Engineer: How does a nanobody grip a helical surface where greasy side chains sit right beside charged ones? That is the problem posed by this site on the T6SS transcription factor RovC-like DNA binding domain-containing protein.

The target sequence is: MPAELELDPDVDDQAPDGPDVTPYDEAHFVTYLRLLDAKADGAHWTEVARIVLHRDPDREEARTRRCFESHMVRAQWMTKRGYRRLLEQSVEQARRPRS

The starting nanobody is: QVQLQESGGGLVQPGGSLRLSCAASGFTFGSYFMYWVRQAPEKGLEWVSVIDGRGGTAYYADSVKGRFTVSRDNAKNTLYLQMNSLKPEDAAQYYCAKLVFTPGYTMPLVRGQGTQVTVSS

Modelled complex:
């Protein structure tokens, strides 16, 4: 997880969709958290795209919608996968033999 | 509105432990990710940890993994950070924080006044 407060990196048109956490996901972890908290606030996807993703749905609606939807799906996947991965890492650290 | 109040900081020796608390009010505490961030002198804010609303999933900066544990008690609207095996580089002002979506504006990380952690060498 990046440690700096000003974590607002440029986003790709599509978030990763593979089964593993990627360097892109690690770099965009705060982006994913912003998406999830904006959803919890009931924000409209066009405002979320402008504020969180820095994309203009008025100029490029289809591209912006794909960007938003793929990142939202990935953010939700990250909370489920992230929970499992963090639990697995904690168990391995406690049980891992030292060589 | 959003109100966050940190406590539990202090002076500790290297290798020691501290437990920070954050009292939260003004929002539905259990619905949001909560954050610990820190700031050392002449440095920017650094992410330390984040925990989901139900407390089941936690994330940590690489520099604190295995040493720090974030938790929350949603019945008490309180966020915690257990800090073990403290190092001099952990010395900082520690803040709890929440992302706040503001339509037509930005989505800043809102923090409390913070609590100081000092690690003597």
């Amino acid at each position: 997880m990046p440690a700096e407060l000003e974590l607002d990196p440029d986003v790709d048109d599509q978030a990763p969709d593979g089964p593993d956490v990627t360097p892109y996901d690690e770099a965009h972890f705060v982006t994913y958290l912003r998406l999830l908290d904006a959803k919890a606030d009931g924000a409209h996807w066009t405002e979320v795209a402008r504020i969180v993703l820095h994309r203009d749905p008025d100029r490029e609606e289809a591209r912006t919608r794909r960007c938003f939807e793929s990142h939202m799906v990935r953010a939700q996947w990250m909370t489920k996968r992230g929970y499992r991965r963090l639990l697995e890492q904690s168990v391995e650290q406690a049980r891992r033999p030292r060589s | 509105q959003v109100q966050l109040q940190e406590s539990g900081g202090g002076l500790v020796q290297p290798g020691g432990s501290l437990r920070l608390s954050c009292a939260a009010s003004g929002f539905t505490f259990g619905s949001y990710f909560m954050y610990w961030v820190r700031q050392a002198p002449e440095k920017g804010l650094e992410w330390v940890s984040v925990i989901d609303g139900r407390g089941g999933t936690a994330y940590y900066a690489d520099s604190v993994k295995g040493r720090f544990t974030v938790s929350r008690d949603n019945a008490k609207n309180t966020l915690y950070l257990q800090m073990n095996s403290l190092k001099p580089e952990d010395a900082a002002q520690y803040y709890c924080a929440k992302l706040v979506f503001t339509p037509g504006y930005t989505m800043p990380l809102v923090r409390g006044q913070g609590t100081q952690v000092t690690v003597s060498s």

Analyst: It has to cover nonpolar patches while leaving the charges access to water or a polar partner. Every structure and binding outcome here comes from computation, with nothing measured.

Engineer: What does the first step, Phe101 to Ile in the binder's CDR3, do?

Analyst: Phe101 lies among the target's Ala38, Asp41, Ala43, Glu47, Val48 and Ile51. With Ile, predicted affinity falls, and no reliable binding pose emerges. A shorter, branched side chain probably cannot fill the ring's pocket. The starting design remains the current lead.

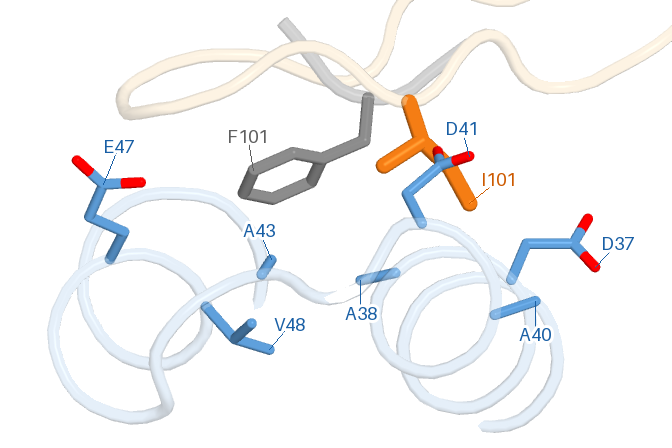
Phe101 (old, gray) to Ile (new, orange), overlaid on the earlier pose, with target residues including Ala38, Glu47 and Val48 in blue. In every panel, a dashed line is a polar contact in that particular model; some don't hold up in repeat predictions, and the text doesn't count them.

Engineer: And Gly104 to Asn, in the same loop?

Analyst: Gly104 only grazes the target's Ile51. Predicted affinity falls here too, leaving the binder's placement uncertain. The loop may need glycine's small size or backbone freedom.

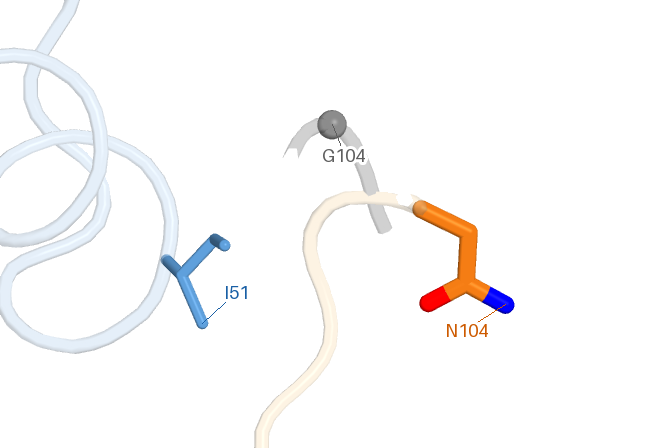
Gly104 to Asn, beside target Ile51.

Engineer: What about Tyr32 to Arg in CDR1?

Analyst: Tyr32 rests against the target's Asp41 and hydrogen bonds to it. The change leaves predicted affinity about level. Arg forms a salt bridge with Asp41 and the pose shifts, so one useful interaction seems to replace another. Tyr stays.

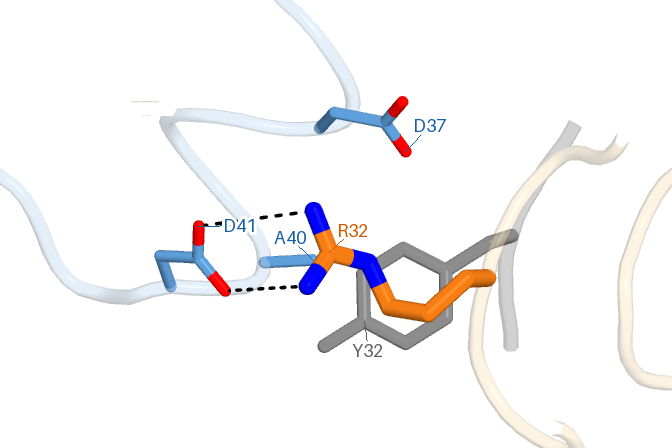
Tyr32 to Arg, with target Asp37, Ala40 and Asp41.

Engineer: Back in CDR3, how does Pro103 to Leu fare?

Analyst: Pro103 brushes the target's Glu47 and Ile51. Predicted affinity falls with Leu, and there is no dependable pose to inspect. Since proline makes so little contact, its value may lie in shaping the loop.

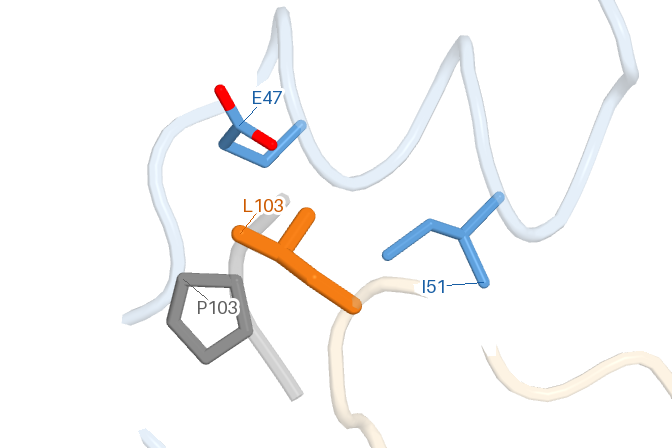
Pro103 to Leu, near target Glu47 and Ile51.

Engineer: And Tyr105 to Gly, further along?

Analyst: Tyr105 makes only glancing contact with the target's Ile51. Predicted affinity rises, and this becomes the current lead. Gly also just skims Ile51, while binder Tyr32 gains contact with target Ala40 and binder Leu109 loses its packing against target Leu5. Removing an underused ring may let the binder settle differently.

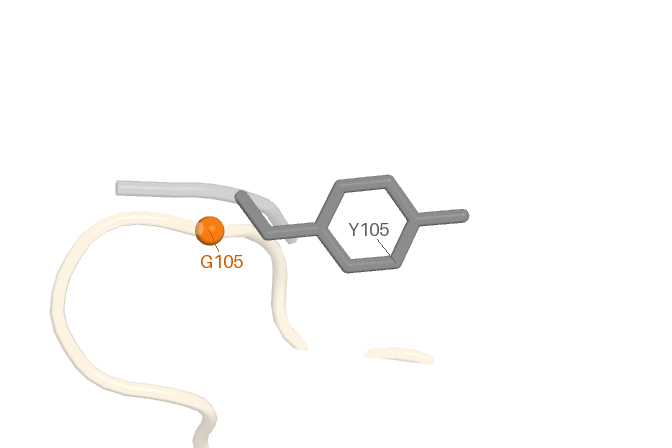
Tyr105 to Gly, with no target residue near enough to draw.

Engineer: What happens with Ser31 to Arg in CDR1?

Analyst: Ser31 scarcely reaches the target's Ala40. Arg brings a rise in predicted affinity and joins Gly105 in the current lead. It lies against Ala40, probably because the longer side chain spans the gap.

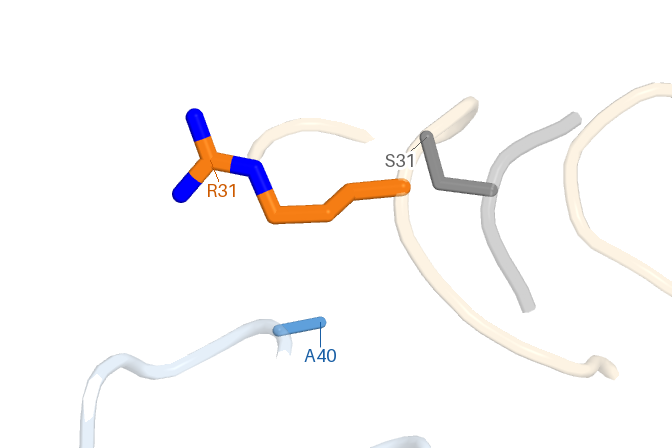
Ser31 to Arg, beside target Ala40.

Engineer: Suppose we change Met107 to Leu in CDR3?

Analyst: Met107 nestles against the target's Arg34, Asp37 and Ala38. Predicted affinity falls sharply, with no trustworthy pose. Both residues are hydrophobic, so shape is the likely issue: flexible, unbranched methionine may fit where forked leucine cannot.

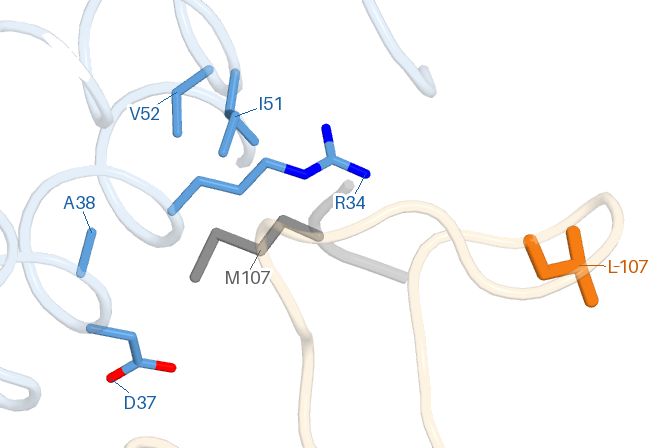
Met107 to Leu, overlaid on the earlier pose, with target residues including Arg34, Asp37 and Ala38.

Engineer: How about Tyr35 to Phe in CDR1?

Analyst: Tyr35 presses on the target's Leu33. Without the hydroxyl, predicted affinity rises, so Phe35 enters the current lead. It touches the same leucine, and contacts alone don't explain the gain. Perhaps it avoids the cost of stripping water from a hydroxyl beside a nonpolar surface.

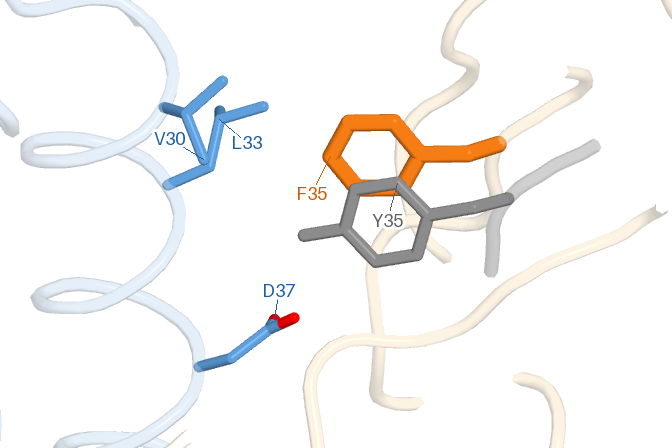
Tyr35 to Phe, with target Val30, Leu33 and Asp37.

Engineer: What does Gly104 to Phe do?

Analyst: In the current lead, Gly104 makes a backbone hydrogen bond to the target's Glu47. There is a large fall in predicted affinity, and the variant cannot be placed with confidence. Taken with the Asn result, this suggests that a side chain here crowds or distorts the loop.

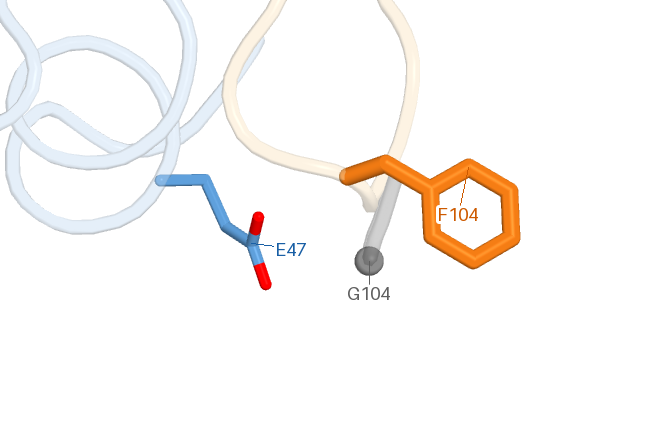
Gly104 to Phe, overlaid on the earlier pose, beside target Glu47.

Engineer: And Phe33 to Arg in CDR1?

Analyst: Phe33 covers the target's Leu33, Leu36 and Asp37, with a backbone hydrogen bond to that aspartate. Predicted affinity falls steeply, and no convincing pose remains. Although Asp37 offers an opposite charge, arginine is probably a poor substitute for a ring against the leucines.

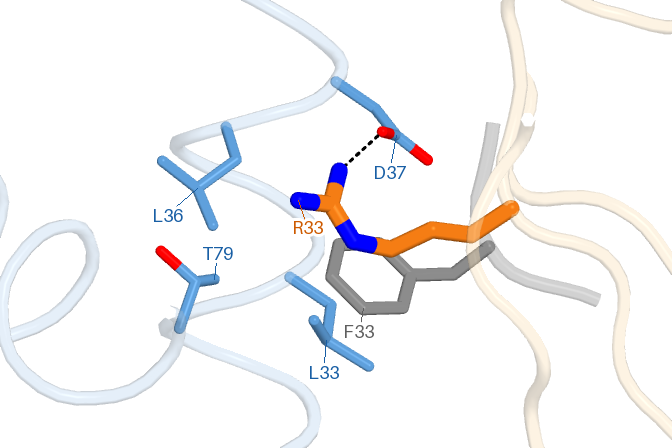
Phe33 to Arg, with target Leu33, Leu36, Asp37 and Thr79.

Engineer: What comes of Leu99 to Trp in CDR3?

Analyst: Leu99 sits against the target's Val30, Leu33 and Arg34. With Trp, predicted affinity falls a long way. The ring keeps Val30 and Arg34 and reaches target Leu7, but loses Leu33. The extra bulk seems to spoil a close fit against the helix.

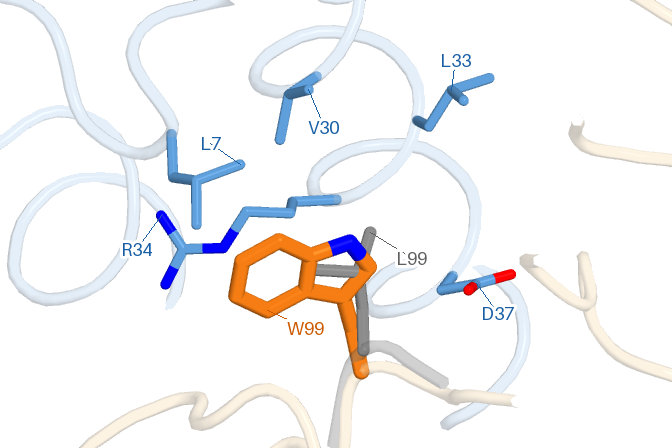
Leu99 to Trp, with target residues including Leu7, Val30, Leu33 and Arg34.

Engineer: How does Phe101 to Leu compare with the current lead?

Analyst: Phe101 now occupies a pocket of target Ala38, Ala43, Glu47, Val48 and Ile51. Predicted affinity falls heavily. Leu retains only Ile51, while binder Leu99 loses target Val30 and binder Gly104 loses its bond to Glu47. As with Ile, hydrophobicity without the ring appears insufficient.

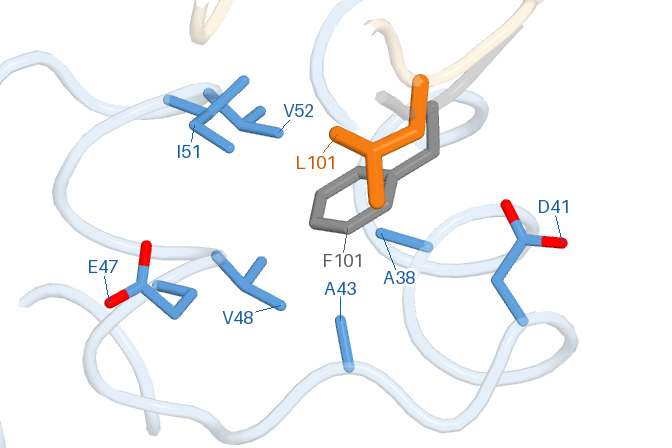
Phe101 to Leu, among target residues including Ala38, Ala43, Val48 and Ile51.

Engineer: What about Arg31 to Lys?

Analyst: Arg31 leans on the target's Ala40. Predicted affinity holds roughly steady, though Lys only brushes Ala40 and target Asp37. That suggests length or positive charge near this acidic patch matters more than the exact packing. The current lead keeps Arg.

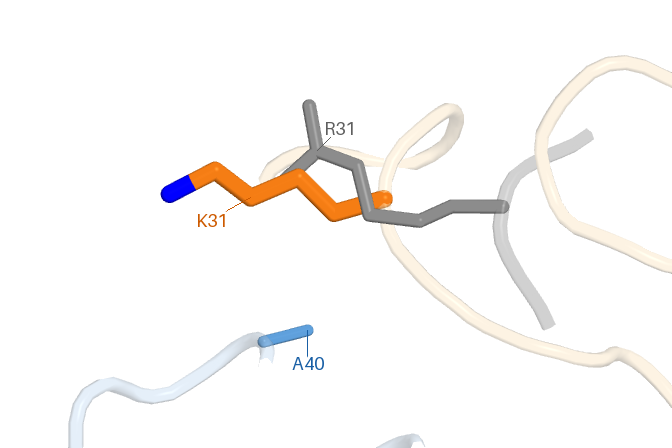
Arg31 to Lys, beside target Ala40.

Engineer: And Phe101 to Trp?

Analyst: Phe101 starts in the same target pocket, lined by Ala38, Ala43, Glu47, Val48 and Ile51. The fall in predicted affinity is large. Trp keeps those contacts and adds Asp41, but binder Tyr32 loses target Ala40, and binder Gly104 again loses its hydrogen bond. The larger ring may fit only by displacing its neighbours.

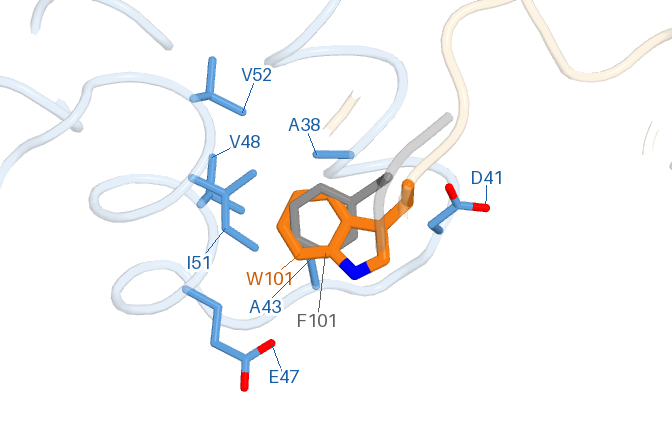
Phe101 to Trp, among target residues including Ala38, Asp41, Glu47 and Ile51.

Engineer: In CDR2, what does Gly56 to Ser do?

Analyst: Gly56 has no consistent contact with the target. Predicted affinity is essentially unchanged by this step. Ser just grazes the target's Tyr83, probably too lightly to matter, and Gly is retained.

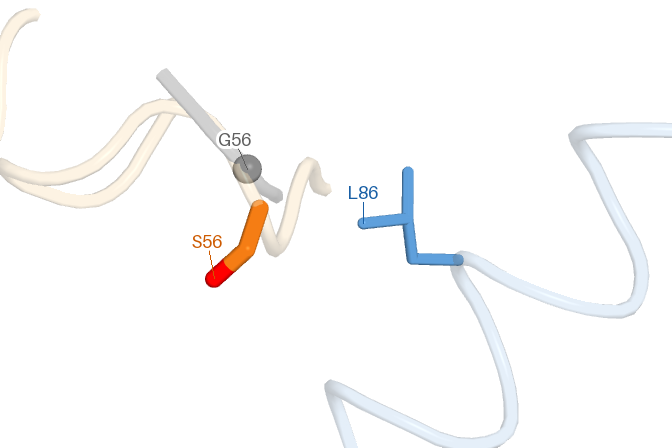
Gly56 to Ser, with target Leu86.

Engineer: How about Leu109 to Tyr in CDR3?

Analyst: Leu109 has only faint contact with the target's Leu7 and Arg34. Even so, predicted affinity falls greatly, and the pose becomes unreliable. Those contacts don't explain it, though leucine might help support the binder's own loop.

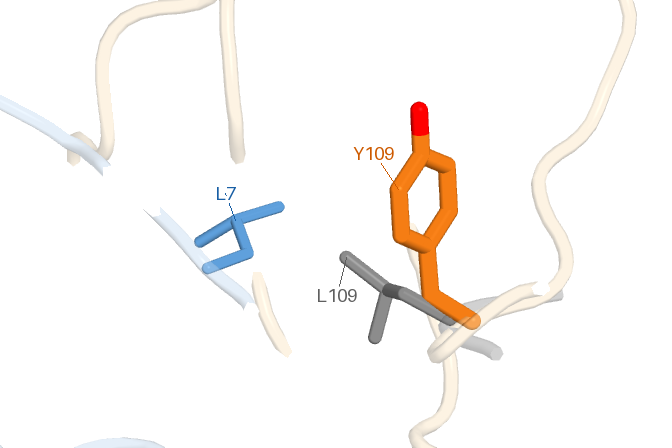
Leu109 to Tyr, near target Leu7.

Engineer: What happens with Phe101 to Arg?

Analyst: Phe101 touches the target's acidic Glu47 as well as nonpolar Ala38, Ala43, Val48 and Ile51. Predicted affinity falls far below that of the current lead. Arg makes salt bridges with target Asp41 and Glu47 but gives up Ala38 and Val48. The pose shifts, costing binder Leu99 its Val30 contact and binder Gly104 its hydrogen bond. Charge pairing apparently cannot make up for a poorly filled pocket.

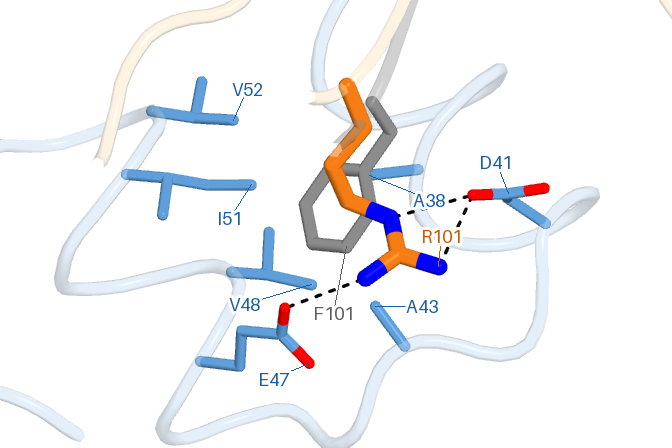
Phe101 to Arg, among target residues including Asp41, Glu47, Val48 and Ile51.

Engineer: Which design comes out best overall?

Analyst: The one combining Tyr105 to Gly, Ser31 to Arg and Tyr35 to Phe. Its predicted affinity is far above the starting design's, and its interface is modelled with confidence.

Its sequence is: QVQLQESGGGLVQPGGSLRLSCAASGFTFGRYFMFWVRQAPEKGLEWVSVIDGRGGTAYYADSVKGRFTVSRDNAKNTLYLQMNSLKPEDAAQYYCAKLVFTPGGTMPLVRGQGTQVTVSS

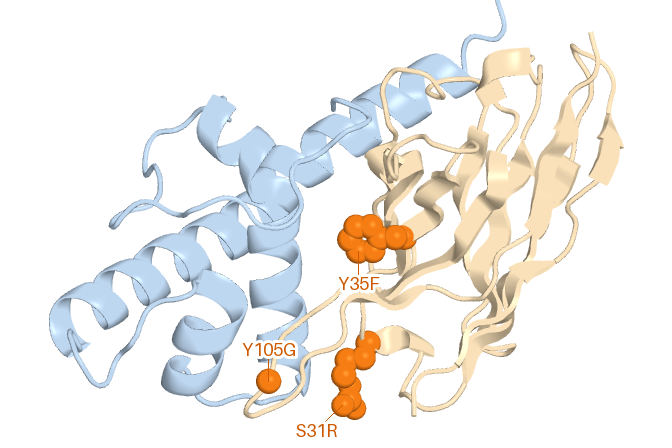
The whole final complex, with the target pale blue, the binder pale orange and the side chains that differ from the start as orange spheres.

Engineer: So what does this target want from a binder?

Analyst: The predictions favor closely fitted hydrophobic side chains against its helices. On the binder, that means Phe101 in the pocket around target Val48, Phe33 and Phe35 over target Leu33, Leu99 beside them, and unbranched Met107 along target Arg34 and Ala38. Binder Trp47, Val50, Thr57 and Tyr59 extend the modelled interface, though no step tests them.

Around that core, the predictions favor Arg or Lys at binder position 31 and accept Tyr or Arg at 32 as a partner for target Asp41. In CDR3 they prefer Pro103, Gly104, Gly105 and Leu109, even though these pack little against the target. They argue against trading the rings at 33 or 101 for a charge, adding bulk at 99, 104 or 109, and assuming that one hydrophobic residue can stand in for another at 101 or 107.